# An antibody Fv against a Vitrella ankyrin repeat protein

The target is an ankyrin repeat protein from Vitrella brassicaformis, possibly just one domain of it. The site is mostly helical, with a little loop surface.

Target sequence: MADEYEVVEALFKAAEKGECASVTQMIKTHGVAILDKRNDSGNTPFLAALDEVGAMQVMYDAYGPSILKQTDKLGRTAMHEAALLGKLAAVNQLLEWDPKLIDARDITDTAKRRTLTHRPLRAA

Starting Fv: VH: QVQLQESGPGLVKPSETLSLTCAVSGHSIDNRYHWGWIRQPPGRGLEWIGSIIATGISNTNPSLKSRATISVDTSKNQFSLKLNSVTAADTAVYYCARLDGGTGPIDYWGQGTLVTVSS VL: DIQLTQSPSFLSASVGDRVTIICRASQGIDDYLAWYQQKPGKAPKLLIYAADKLESGVPSRFSGSGSGTEFTLTISSLQPEDFATYYCQQGWTSLWTFGQGTKVEIK

A model of the two together, with the target as the first chain:
Amino acid sequence: MADEYEVVEALFKAAEKGECASVTQMIKTHGVAILDKRNDSGNTPFLAALDEVGAMQVMYDAYGPSILKQTDKLGRTAMHEAALLGKLAAVNQLLEWDPKLIDARDITDTAKRRTLTHRPLRAA
Amino acid sequence: QVQLQESGPGLVKPSETLSLTCAVSGHSIDNRYHWGWIRQPPGRGLEWIGSIIATGISNTNPSLKSRATISVDTSKNQFSLKLNSVTAADTAVYYCARLDGGTGPIDYWGQGTLVTVSS
Amino acid sequence: DIQLTQSPSFLSASVGDRVTIICRASQGIDDYLAWYQQKPGKAPKLLIYAADKLESGVPSRFSGSGSGTEFTLTISSLQPEDFATYYCQQGWTSLWTFGQGTKVEIK
């Protein structure tokens, strides 16, 4: 229990800082299921790494495309959060993996709050 | 052109380790692609064994009960499969493969090599 | 893990027939499904990726459709070279799986 808490905390720090070798080693040691863990904010490591496309790539490669459906407490995916926060490198990487992510109806309940229009994602 | 070629012994005794290597030519093993192993018992369907990426993260089919180990040697541009404690049920044609990106299908297959497990 | 079930397992058809093969997934996989053709003694060959996208060099008589849990491969007018076994495969998770195959035979 305490050991798992320390590993998960270290994983979030590595993901947030883009320490790709550390993220890689933690996944190899603890298995891909560690990427389902959440921090105090309710984010997964992938959702916490939107400033660090390299770390996102490591996690995407290990977990598979279903990582794109992970959501925060508000039901927002990585694409929704990256678009809202203007993380252009993350947006570009996410669209390279799955071009359909530009459609707001692929993202959580935010599309329902904007029921009348699909807003284009902000470009650089 | 990208080519994948399996190599290794075609006959393995029961309880021993099946060991195969895939040599990749025409493309360097890099972070974009996944590198996989698939097998097909004679007259049967395809079974995914597992894959590896250039950083050494691998996934193996849990149905193989951790008997399968996949490794990569980027300096030799090769990746390998070891399958421990084989039985006759492991007799199959073994294919190595490349997957195009994390979402992509298998876009290149090796020719396949028959491995027979027989006493 | 995600199981893929193909229907039918065997199909007899004549040249010129329209052939339809179904792949059903045990859970939603969005459009992360591929189709392969395999002839005896050969490695499989990619036909369709992302459920409905035709691989370069594949004849236009092949098409794919579907999303979520049900997918279809269609051959609009079967040719002599199309008698083969067809497999679906999912790439939604890191554990990739295949359908059991559909053998298309000469009637």

The structures are computed, and every verdict on binding is a prediction rather than a measurement. H: and L: mark the antibody's heavy and light chains, and unprefixed residues belong to the target. Numbering runs sequentially along each chain, not by an antibody scheme.

The heavy chain initially meets Thr24, Lys28, Asp61 and Pro65, while the light chain covers Tyr63, Pro65, Ser66, Lys69, Asp98 and Lys100. The starting Fv is our first lead.

## The loops around Pro65

Step 1 combines L:Y32H in CDR-L1 with L:S94G in CDR-L3. The variant's predicted affinity sinks far below the current lead's. L:Tyr32 normally rests on Pro65 and hydrogen-bonds to Asp98, while L:Ser94 pairs its backbone with that of Tyr63. The variant cannot be placed reliably. Histidine's shorter reach or glycine's flexibility could be responsible, but this step cannot separate them.

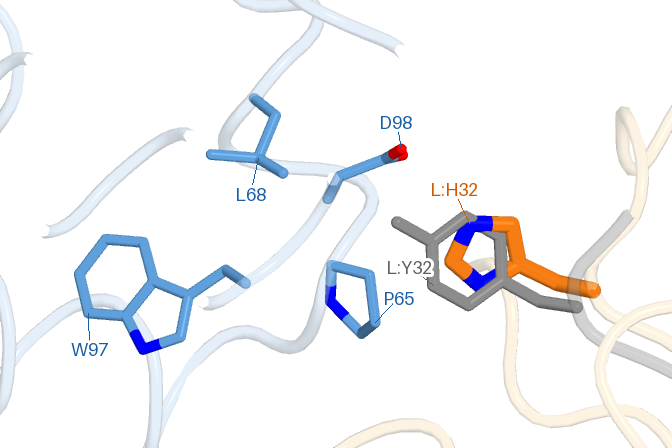
L:Y32H laid onto the earlier pose near Pro65 and Asp98, with the old side chain gray, the new one orange and target residues blue. In every panel, a dashed line is a polar contact in that particular model; the text counts only contacts that most of the models share.

Step 2 makes H:T103Y in CDR-H3 and L:K53R in CDR-L2. The way I see it, the pair is a predicted gain for binding, and it becomes the current lead. H:Thr103 lay against Pro65, whereas the longer tyrosine grazes Lys100. Neither residue at L:53 holds a steady contact. Elsewhere, H:His34 trades packing against Asp61 for a hydrogen bond to its backbone, and H:Thr55 meets Thr24. The heavy chain may sit better, though neither mutation can claim the credit alone.

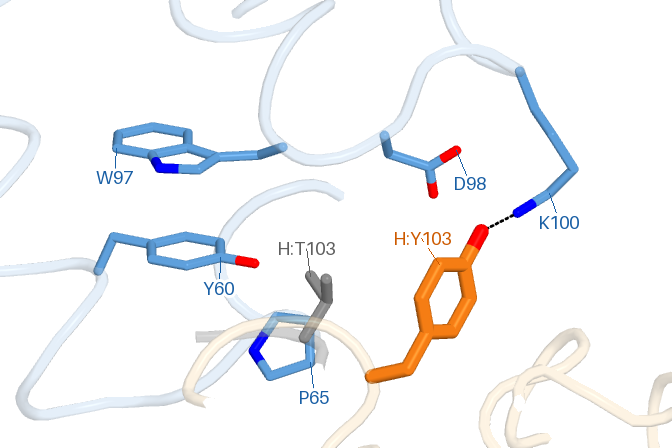
H:T103Y with Pro65, Trp97, Asp98 and Lys100.

## CDR-H2 and the surface around Lys28

In step 3, H:G56D in CDR-H2 is predicted to be neutral for binding, so the current lead stays. Glycine only brushes Lys28; aspartate leans against it and forms a salt bridge, and L:Asp30 gains one with Lys69. Exposed charge pairs often bring little, perhaps because both partners must shed water to form them.

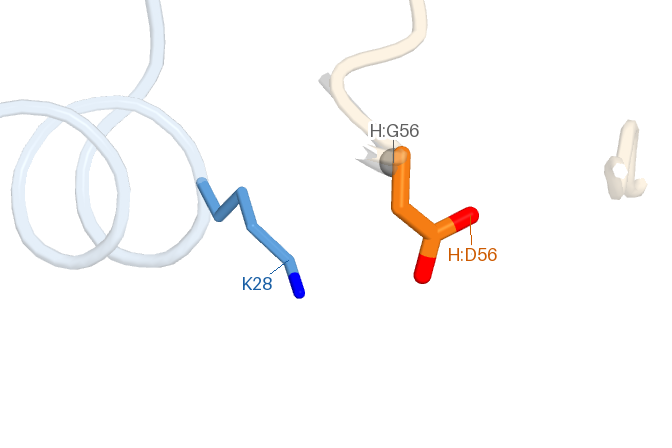
H:G56D beside Lys28.

Step 4 tries H:I53L, also in CDR-H2. This variant's computed affinity rises above that of the current lead, which it replaces. Both side chains lie against Asp61, so the contacts do not explain the gain. Leucine branches farther from the backbone and may simply fit more comfortably.

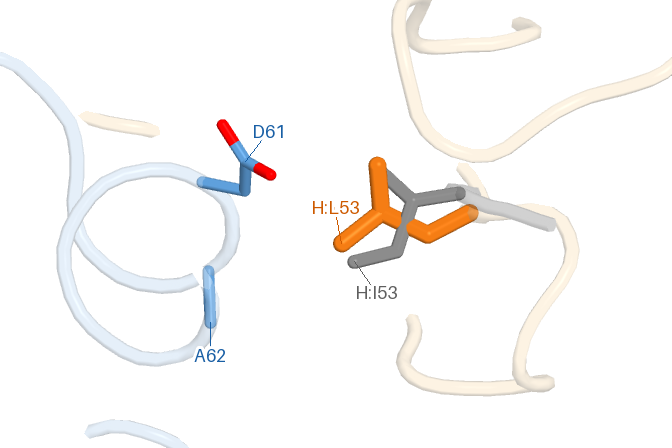
H:I53L with Asp61 and Ala62.

Step 5 pairs H:I57Y in CDR-H2 with L:T93S in CDR-L3. I read this as a large predicted loss, and both are dropped. H:Ile57 nestles among Thr24, Ile27, Lys28 and Ala62; tyrosine keeps these partners except Ile27. H:His34 loses its bond to Asp61, and H:Thr55 lets go of Thr24 and Lys28. Position L:93 makes only glancing contact around Tyr63 either way. The bulky ring may push the heavy chain out of place, but it is not tested alone.

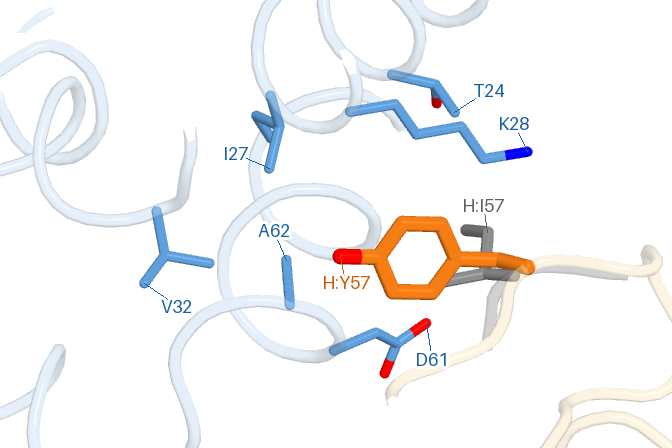
H:I57Y with Thr24, Ile27, Lys28 and Ala62, the old binder laid onto the new pose.

## The light-chain loops and the heavy-chain contacts opposite

In step 6, L:T93E in CDR-L3 is predicted to be detrimental to binding and is set aside. Threonine skims Tyr63 and Ser66, glutamate only Ser66. The pose shifts: H:Leu53 reaches Ala62, but L:Ser94 loses its bond to Ala62 and its backbone pairing with Tyr63. A hydrogen bond the current lead makes from H:Tyr103 to Lys100 also goes. An unpartnered charge here may unsettle the neighbouring backbone.

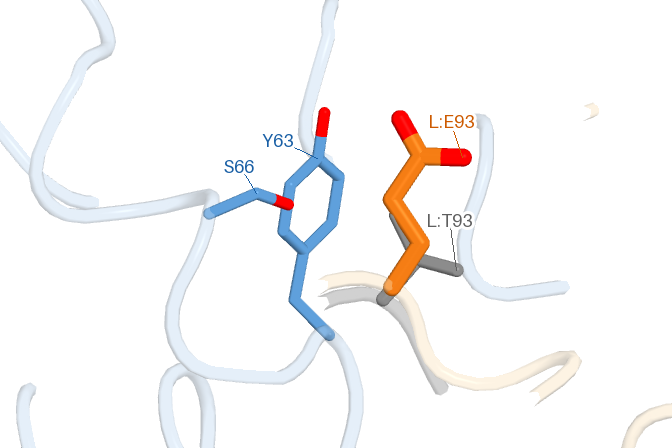
L:T93E with Tyr63 and Ser66.

Step 7 makes L:Y32F in CDR-L1. Its predicted affinity falls below the current lead's, so tyrosine stays. The ring still covers Pro65, but without the hydroxyl there is no hydrogen bond to Asp98. This is an unusually clean comparison, and it suggests that the bond itself contributes.

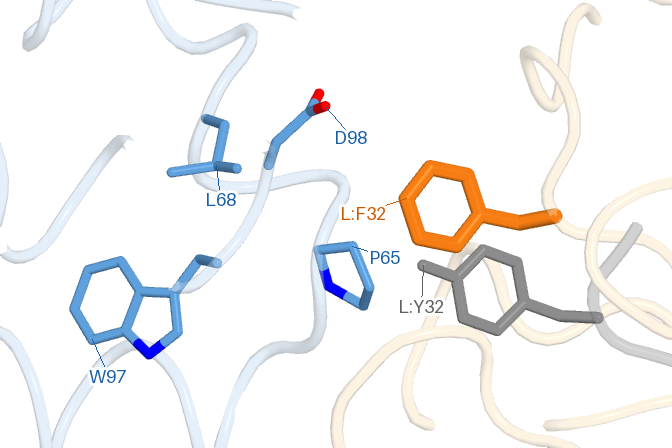
L:Y32F with Pro65 and Asp98.

Step 8, H:I57V in CDR-H2, looks like a non-event for predicted binding and is not kept. Valine retains Lys28 but no longer packs with Thr24, Ile27 or Ala62, and the L:Ser94 side chain loses a bond to the Tyr63 backbone. A smaller branched hydrophobe apparently suffices.

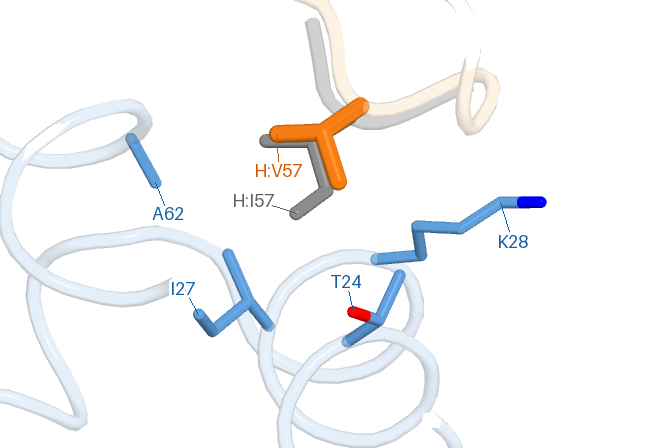
H:I57V with Thr24, Ile27, Lys28 and Ala62.

Step 9 introduces H:G101L and H:Y103L in CDR-H3. Together they are predicted to be neutral, leaving the current lead in place. H:Leu101 settles against Asp61, where glycine had no steady contact, and H:Leu53 reaches Ala62. Meanwhile H:Leu103 gives up tyrosine's bond to Lys100 and finds no replacement. The changes may cancel, or each may matter little.

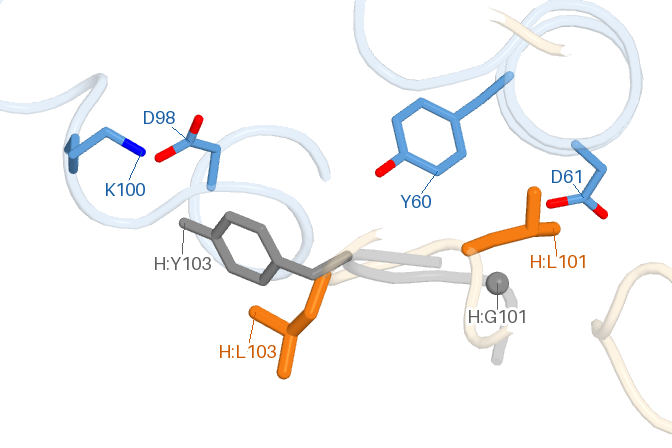
H:G101L and H:Y103L with Tyr60, Asp61, Asp98 and Lys100.

With L:D30E in CDR-L1, step 10 stays level with the current lead in computed affinity and is not adopted. The longer acid keeps the Lys100 salt bridge and adds one to Lys69, and both it and L:Asp31 now press against Lys100. It remains near the like-charged Asp98, however, and L:Ser94 loses its side-chain bond to Tyr63. As in step 3, extra charge pairing brings no evident benefit.

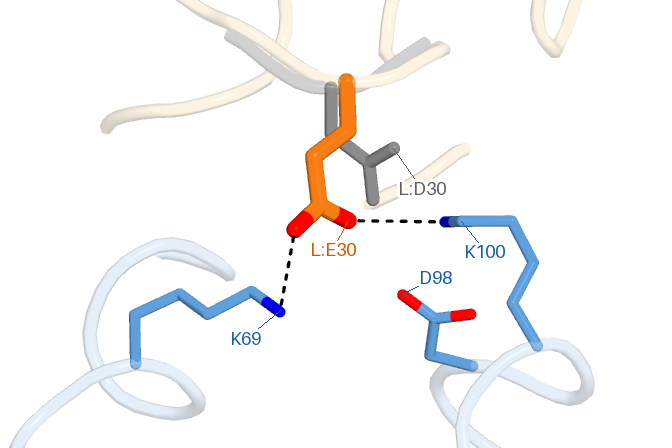
L:D30E with Lys69, Asp98 and Lys100.

Step 11 makes L:S94D in CDR-L3. To my eye this is a severe predicted loss, and serine stays. In the current lead, L:Ser94 fits against Tyr63 and hydrogen-bonds to the backbones of Ala62 and Tyr63. With aspartate, no trustworthy placement emerges. A plausible reason is that serine's hydroxyl can donate a bond to backbone carbonyl oxygens, whereas a carboxylate cannot and would be repelled.

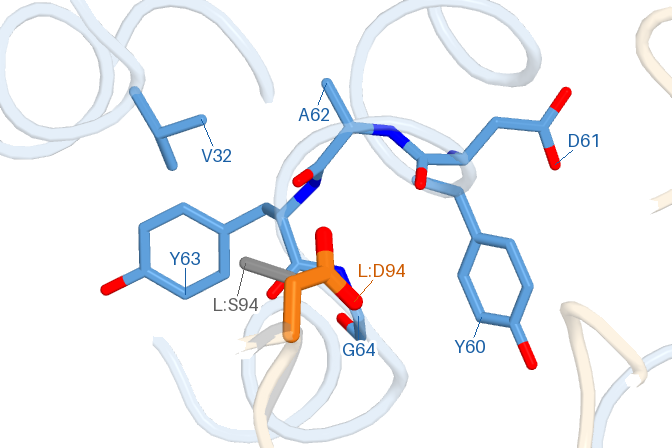
L:S94D laid onto the earlier pose near Ala62, Tyr63 and Gly64.

## CDR-H2 and CDR-H3

Step 12 combines H:N59E in CDR-H2 with H:G102L in CDR-H3. The predicted effect is neutral, and neither is retained. H:Asn59 grazed Val32 and Ala62, while glutamate rests on Val32. H:Gly102 skimmed Tyr60 and Pro65, while leucine reaches Trp97. This new packing may be offset by the loss of the H:Tyr103 bond to Lys100 and the L:Ser94 side-chain bonds to Ala62 and Tyr63.

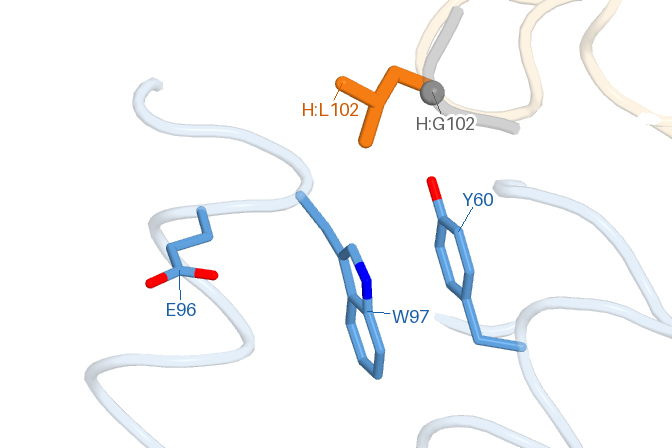
H:G102L with Tyr60, Glu96 and Trp97.

Step 13 tests H:I57S in CDR-H2. Predicted affinity drops far below the current lead's, and the mutation is discarded. The variant has no dependable pose to compare with isoleucine's seat among Thr24, Ile27, Lys28 and Ala62. Since valine is tolerated, serine is probably too small and polar to cover this patch.

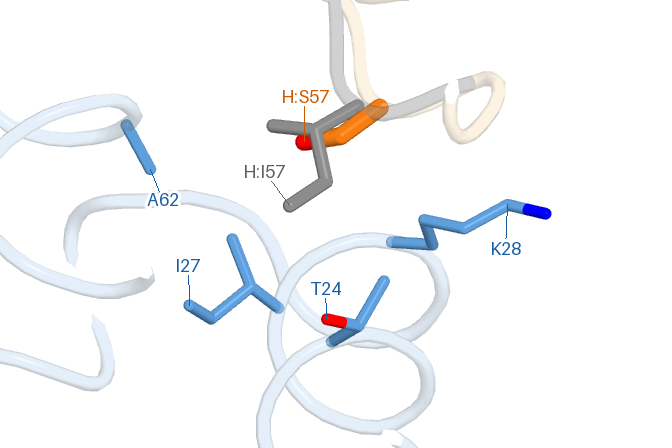
H:I57S laid onto the earlier pose near Thr24, Ile27, Lys28 and Ala62.

Step 14 makes H:P105R in CDR-H3. I count it as a predicted gain, and it becomes the current lead. Neither proline nor arginine holds a steady target contact. The pose shifts, even losing the H:Tyr103 bond to Lys100 and the L:Ser94 side-chain bonds to Ala62 and Tyr63. The contacts do not account for the gain; removing proline may let the loop settle differently.

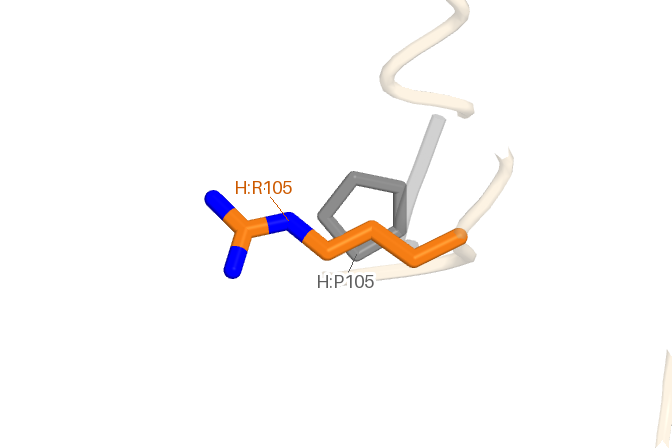
H:P105R, with no target residue close enough to be drawn.

Step 15 joins H:G56A in CDR-H2 with H:G101P in CDR-H3. The pair is predicted to be detrimental and is left behind. Alanine makes firmer contact with Lys28 than glycine does, while proline merely brushes Tyr60 and the Pro65 that H:Gly101 already skimmed. Both mutations restrict the backbone, so either could strain its loop.

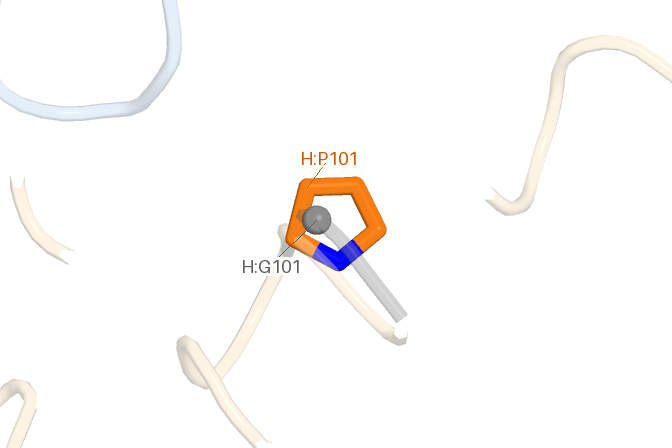
H:G101P, with no target residue close enough to be drawn.

Step 16 tries H:G56T in CDR-H2. Its computed affinity lands far below the current lead's, so glycine stays. Threonine turns a slight touch on Lys28 into a hydrogen bond, but H:Asn59 loses its bond to the Ala62 backbone, L:Tyr32 its bond to Asp98, and L:Ser94 its packing with Tyr63. Aspartate was tolerated in an earlier lead, so the trouble may be threonine's branching next to the backbone.

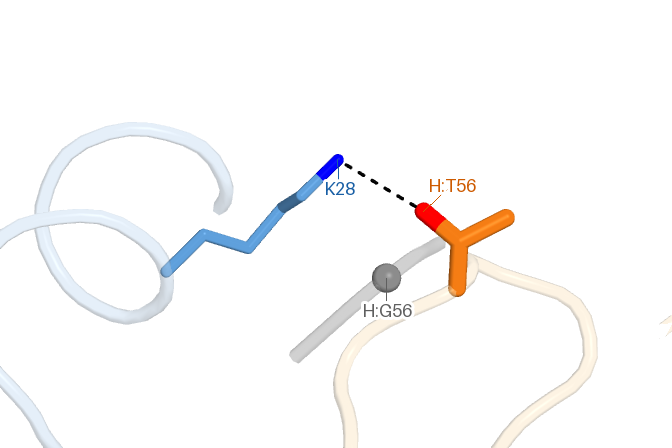
H:G56T beside Lys28.

## The whole interface

The best design is the lead from step 14, carrying H:T103Y, L:K53R, H:I53L and H:P105R. It is predicted to bind far better than the starting Fv, with a confidently modelled interface.

Final Fv: VH: QVQLQESGPGLVKPSETLSLTCAVSGHSIDNRYHWGWIRQPPGRGLEWIGSILATGISNTNPSLKSRATISVDTSKNQFSLKLNSVTAADTAVYYCARLDGGYGRIDYWGQGTLVTVSS VL: DIQLTQSPSFLSASVGDRVTIICRASQGIDDYLAWYQQKPGKAPKLLIYAADRLESGVPSRFSGSGSGTEFTLTISSLQPEDFATYYCQQGWTSLWTFGQGTKVEIK

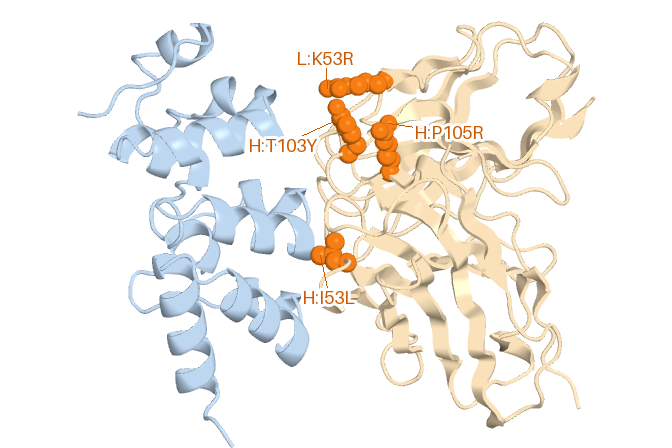
The final complex, with the target pale blue, the binder pale orange and the side chains that differ from the start as orange spheres.

On the heavy chain, the predictions favor a branched hydrophobe, isoleucine or valine, at H:57 near Lys28, and leucine at H:53 against Asp61 and Ala62. H:His34, H:Thr55 and H:Asn59 add hydrogen bonds around them. Arginine is preferred to proline at H:105, apparently for indirect reasons.

On the light chain, they favor tyrosine at L:32, covering Pro65 and bonding to Asp98, and serine at L:94, close against the Tyr63 backbone. L:Trp92 lies over Pro65, Ser66 and Lys69 but is never varied. Acids at L:30 and L:31 pair with Lys100, though extra salt bridges to Lys28 or Lys69 bring no predicted gain.

The predictions argue against acids at L:93 or L:94, removing the hydroxyl at L:32, serine at H:57 and threonine at H:56. Tyrosine at H:57 and proline at H:101 are suspect, but each is seen only alongside another mutation.